User: The target is an RloB-like protein from Bacteroidota, possibly a single domain of it: MIQRKRGYKRETQNNLLRDYKLFAIACEGGKREPQYFRLFEFLSTRIKVDIIEEKIQDEELLQKFETKSAPKWVLDRAVKYIEQEGLIDEDELWFVMDIDRWSLKQIREMINYCLDKPIWNIVLSNPCFEVWLFLHKKENFNNSKSNQCNEFKEEISSFDSEGYNPLNFITLIKDAVINAKALDTNPVNEIPSLKETKVYKLAESILKFVSEKQFTEFVKEKHPQLIKESIKNGKKNKKNISKK

The starting binder is a nanobody: DVQLVESGGGLVQPGGSLRLSCAASGFTVSYSVMGWFRQAPGKEREFIGAINAFSGKTYYADSEQGRFTISRDNSKNTLYLQMNSLRPEDTAVYYCAKSRRLVRRLTSESDYDYWGQGTLVTVSS

Where do they meet?

Advisor: Mainly at target residues 79 to 90, where a helix runs into an acidic loop, and at a neighbouring patch from Lys117 to Trp120. The binder's CDR3 lies along the acidic loop, CDR1 meets the patch, and CDR2 spans patch and helix. Numbering is sequential along each chain, with no antibody scheme. All structures and binding outcomes here are computed, not measured.

User: In CDR3, binder Leu102 rests against target Ile82, Ile88 and Asp89, and its backbone hydrogen-bonds to that of Leu87. Would leucine 102 to asparagine be a step backward?

Advisor: Yes, predicted binding worsens sharply, and no reliable pose emerges. A polar amide is probably a poor partner for the target's isoleucines.

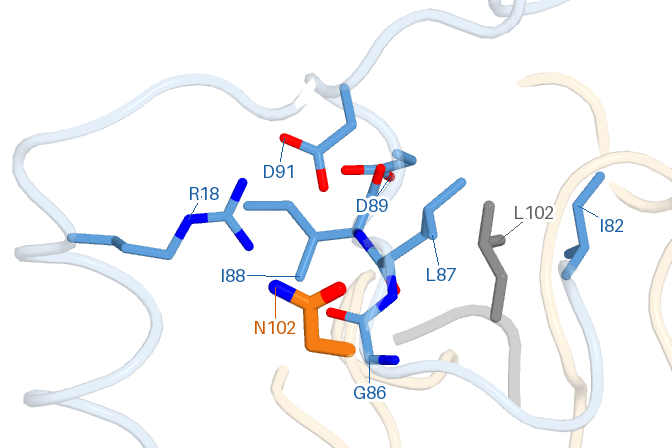
Leucine 102 (gray) to asparagine (orange), overlaid on the earlier pose, with target residues including Ile82, Leu87 and Ile88 in blue. Only one of the repeated predictions is pictured each time, with dashes for its possible hydrogen bonds; the text counts only contacts that most of the models share.

User: In CDR2, binder Phe54 touches target Ile82, Lys117, Ile119 and Trp120. Is the phenylalanine 54 to valine variant predicted to be a stronger binder?

Advisor: No, a much weaker one is predicted, with no dependable placement. Valine is hydrophobic but likely too short to fill the ring's space.

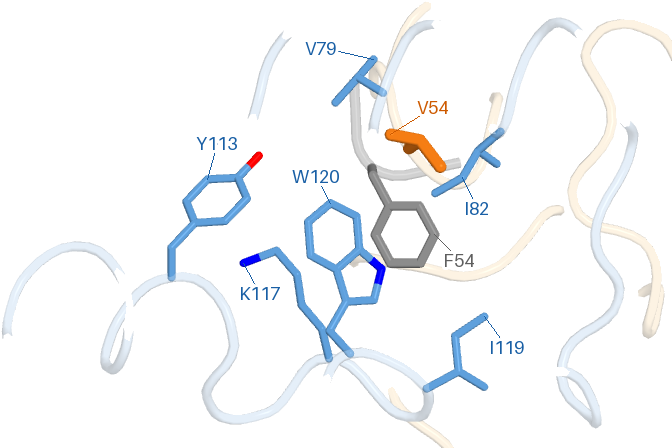
Phenylalanine 54 to valine, near target Ile82, Lys117, Ile119 and Trp120.

User: Back at binder Leu102, beside target Ile82 and Ile88, does leucine 102 to methionine improve modelled binding, or is it a liability?

Advisor: In the starting design, it's predicted to be a serious liability. The pose is uncertain, so contacts cannot explain why such a mild mutation costs so much.

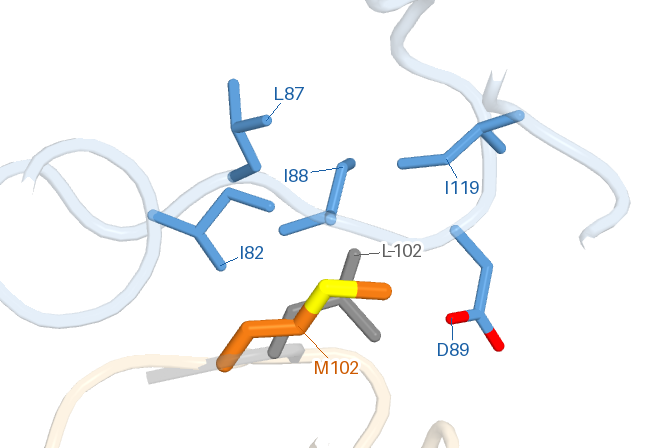
Leucine 102 to methionine, near target Ile82, Leu87 and Ile88.

User: Binder Lys98, in CDR3, forms a salt bridge with target Asp89. Can the lysine 98 to tyrosine variant be expected to out-bind the best design so far?

Advisor: No, it falls far short in the prediction, and its position on the target is unresolved. Losing the positive charge opposite Asp89 is the likely cause.

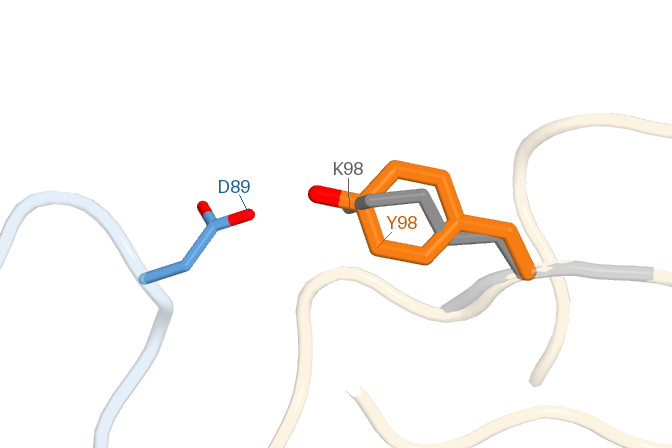
Lysine 98 to tyrosine, overlaid on the earlier pose, with target Asp89.

User: Binder Phe54 sits against target Ile82 and Trp120. Does phenylalanine 54 to tyrosine give better predicted affinity than the best design so far has?

Advisor: Yes, better predicted affinity, and this variant becomes the best design so far. Tyr54 keeps target Ile82, Lys117 and Trp120, trades Ile119 for Val79, and hydrogen-bonds to Trp120. Adding that bond while keeping the ring probably explains the gain, even though binder Arg100 loses its contact with target Leu16 and its salt bridge to Asp89.

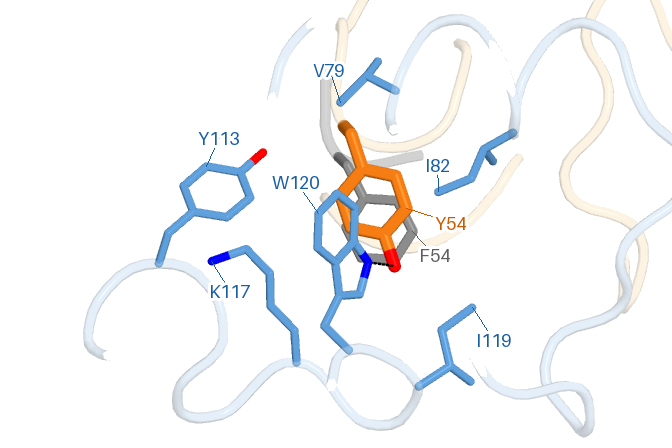
Phenylalanine 54 to tyrosine, near target Val79, Ile82, Lys117 and Trp120.

User: With Tyr54 carried forward, binder Ser99 in CDR3 only grazes target Asp89. Could serine 99 to aspartate weaken the modelled interaction?

Advisor: Yes, it is expected to weaken it greatly, leaving no trustworthy pose. The added negative charge may be repelled by the target's acidic loop, or may disturb CDR3's shape.

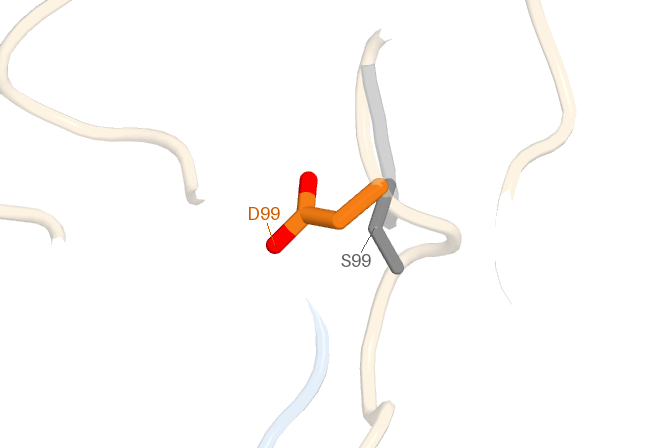
Serine 99 to aspartate, overlaid on the earlier pose, with no target residue close enough to draw.

User: Binder Val103, also in CDR3, leans on target Glu83 and Gln84 at the helix end. Would valine 103 to tyrosine be a step backward?

Advisor: Yes, computed binding is far worse, and the binder cannot be placed with confidence. There may be too little room for a large ring there.

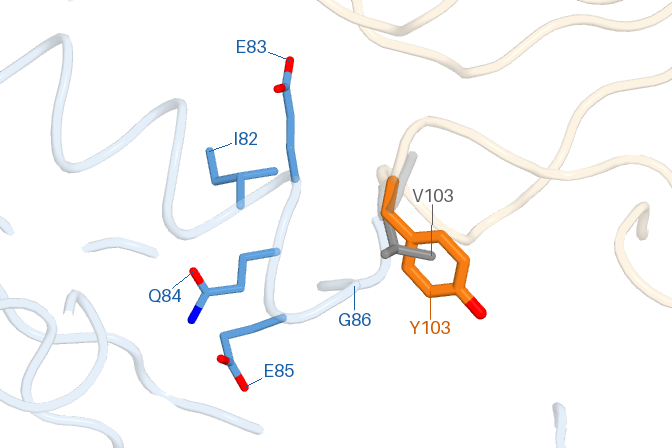
Valine 103 to tyrosine, near target Glu83, Gln84 and Glu85.

User: Binder Ser55, in CDR2, hydrogen-bonds to target Glu83. Is the serine 55 to asparagine variant a stronger binder in the predictions?

Advisor: No, it's predicted to be far weaker, with an unsettled pose. Asparagine can also donate hydrogen bonds, but its extra length probably spoils the fit to Glu83.

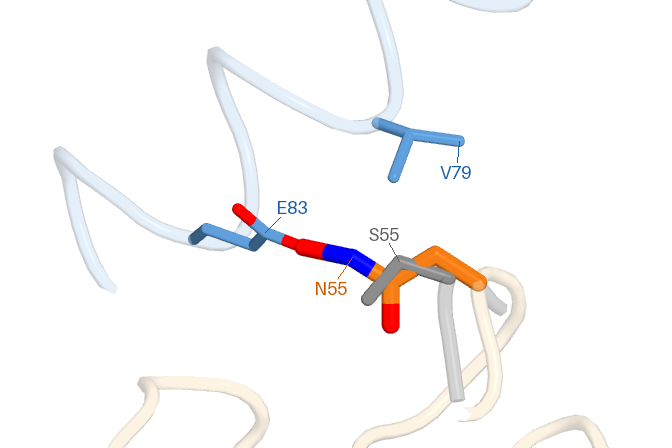
Serine 55 to asparagine, near target Val79 and Glu83.

User: In the Tyr54 design, binder Leu102 touches target Ile82 and Ile88. Does leucine 102 to methionine improve predicted binding here, or is it a liability?

Advisor: Neither; it's predicted to be neutral, so leucine stays. The pose shifts, and Met102 meets target Ile82, Leu87 and Ile119, keeping the backbone bond to Leu87. Binder Val103 swaps target Gln84 for Gln84's loop neighbour Gly86. The same mutation is very costly alongside Phe54, so Tyr54 perhaps anchors the binder well enough to tolerate it.

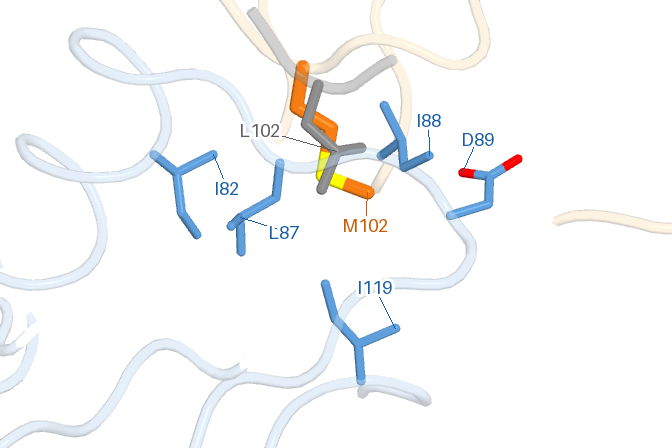
Leucine 102 to methionine, near target Ile82, Leu87 and Ile119.

User: Binder Arg101, in CDR3, only brushes target Leu87 and Ile88. Can the arginine 101 to isoleucine variant be expected to out-bind the best design so far?

Advisor: No, predicted binding falls far short, with no convincing pose. Such light contacts don't explain the loss, though a branched side chain might distort the loop.

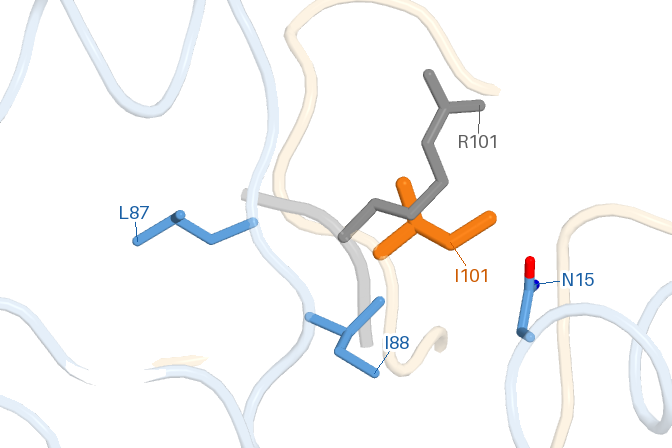
Arginine 101 to isoleucine, near target Asn15, Leu87 and Ile88.

User: Binder Val103 still contacts target Glu83 and Gln84. Does valine 103 to proline give better computed affinity than the best design so far has?

Advisor: No, much poorer computed affinity, and no clear placement. Proline restricts the backbone, which could disrupt the backbone hydrogen bonds that binder Leu102 and Arg104 make on either side.

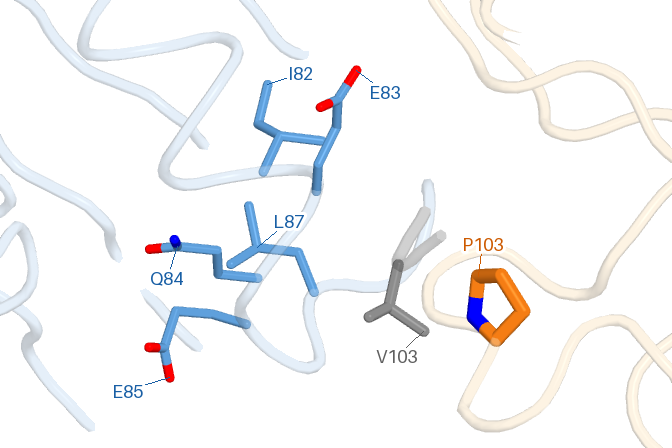
Valine 103 to proline, overlaid on the earlier pose, near target Glu83, Gln84 and Glu85.

User: Binder Leu102 lies against target Ile82 and Ile88. Could leucine 102 to phenylalanine weaken the modelled interaction?

Advisor: Unlikely; it is predicted to stay similar, and leucine is kept. In a shifted pose, Phe102 touches target Ile82, Leu87, Ile88, Asp89 and Ile119 and retains the backbone bond, while binder Val103 loses target Gln84. The site seems to accept a larger hydrophobic group without rewarding it.

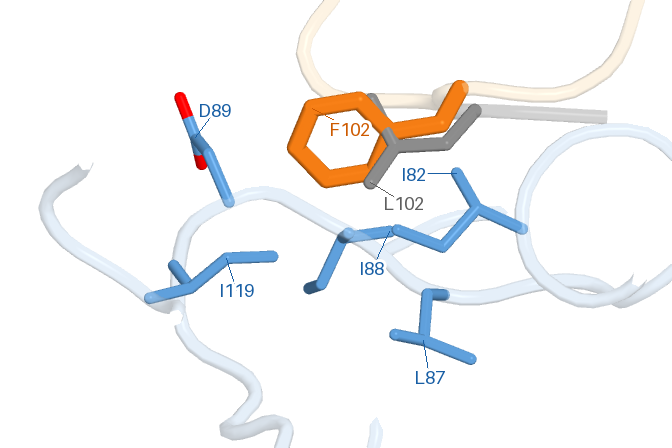
Leucine 102 to phenylalanine, near target Ile82, Leu87, Ile88 and Ile119.

User: Binder Ala53, in CDR2, scarcely reaches target Glu83. Would alanine 53 to aspartate be a step backward?

Advisor: Yes, predicted binding drops steeply, and the pose is unreliable. A carboxylate might repel Glu83 or crowd the loop that carries binder Tyr54.

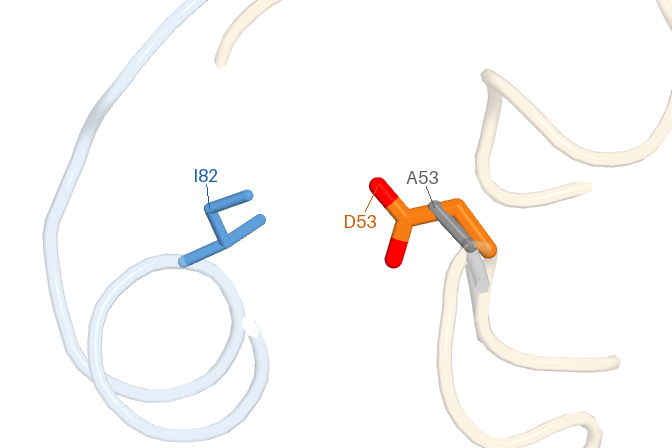
Alanine 53 to aspartate, overlaid on the earlier pose, with target Ile82.

User: Valine 103 to glycine removes the binder side chain beside target Glu83 and Gln84. Is that variant predicted to be a stronger binder?

Advisor: Yes, far stronger in the prediction, making it the best design so far. Gly103 only skims target Ile82, Glu83, Glu85 and Leu87, but the pose shifts. Binder Arg100 regains its salt bridge to target Asp89 and rests against Glu90, and binder Arg104 meets target Glu85, while binder Leu102 leaves target Ile82. Glycine's small size and flexibility probably let CDR3 settle better along the acidic loop.

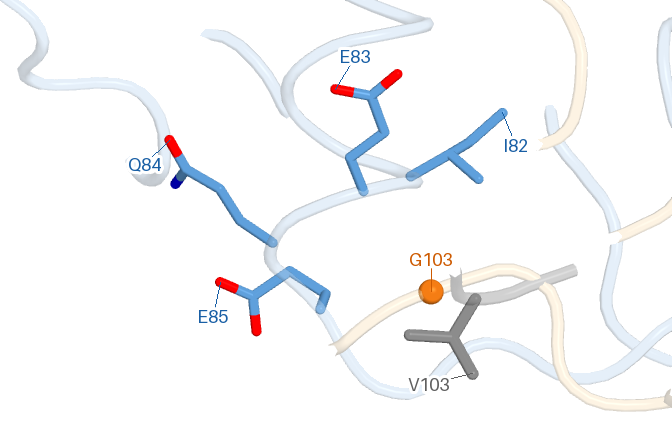
Valine 103 to glycine, near target Ile82, Glu83, Gln84 and Glu85.

User: With Tyr54 and Gly103 in place, binder Leu102 touches target Leu87, Ile88 and Asp89. Does leucine 102 to arginine improve modelled binding, or is it a liability?

Advisor: It's a major predicted liability, with no credible pose. Although Asp89 is close, the charge would probably land among the target's hydrophobic side chains.

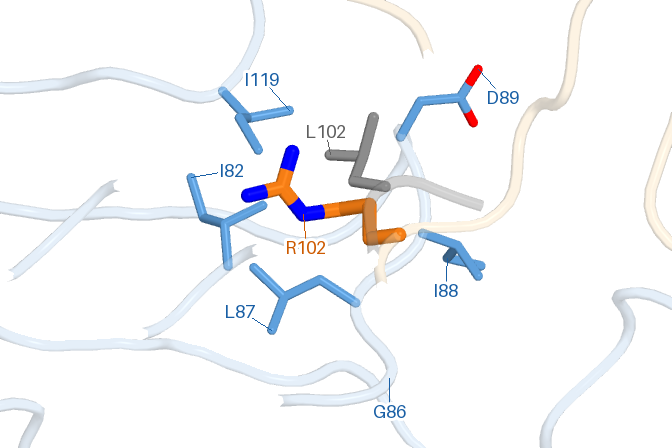
Leucine 102 to arginine, overlaid on the earlier pose, near target Leu87, Ile88 and Asp89.

User: Binder Tyr54 contacts target Val79, Ile82 and Lys117 and hydrogen-bonds to Trp120. Can the tyrosine 54 to aspartate variant be expected to out-bind the best design so far?

Advisor: No, computed binding falls far short, and the placement is doubtful. Any attraction to target Lys117 apparently cannot replace a ring covering this largely hydrophobic patch.

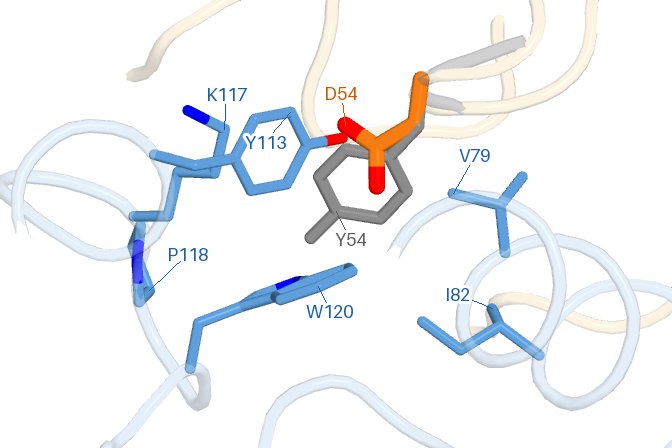
Tyrosine 54 to aspartate, overlaid on the earlier pose, near target Val79, Ile82, Lys117 and Trp120.

User: Which design is best overall?

Advisor: The one combining phenylalanine 54 to tyrosine with valine 103 to glycine. It is predicted to bind far better than the start, although confidence in its interface is only moderate.

Its sequence is: DVQLVESGGGLVQPGGSLRLSCAASGFTVSYSVMGWFRQAPGKEREFIGAINAYSGKTYYADSEQGRFTISRDNSKNTLYLQMNSLRPEDTAVYYCAKSRRLGRRLTSESDYDYWGQGTLVTVSS

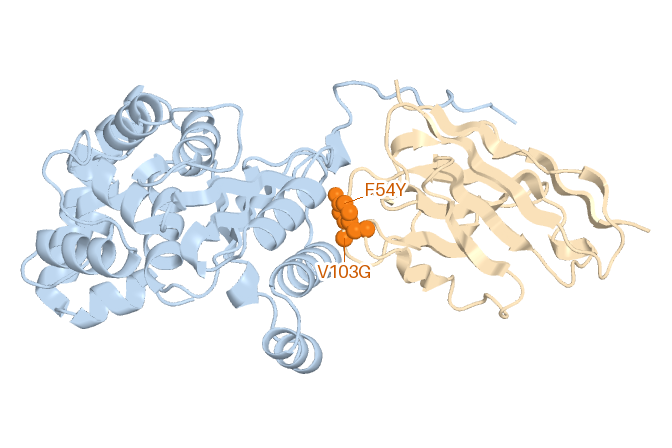
The whole final complex, with the target pale blue, the binder pale orange, and mutated positions 54 and 103 as orange spheres.

User: What does this target want from a binder?

Advisor: The predictions favor an aromatic ring at binder position 54, against target Val79, Ile82, Lys117 and Trp120. Tyrosine, which also hydrogen-bonds to Trp120, does best among those tried. Small neighbours suit it: binder Ala53, and Ser55 bonding to target Glu83.

Along CDR3, they favor positive charge, with binder Lys98 and Arg100 pairing with target Asp89, and Arg100 with Glu90 too. Binder position 102 needs a hydrophobic side chain; leucine serves throughout, and methionine and phenylalanine only tie it once Tyr54 is present. Glycine is favored at 103, between the backbone bonds from binder Leu102 to target Leu87 and from binder Arg104 to target Glu83.

In the binder, the predictions argue against aspartate at 53, 54 or 99, valine at 54, asparagine at 55, polar or charged residues at 102, and tyrosine or proline at 103. They also favor keeping Lys98 and Arg101, even though the latter makes little contact with the target.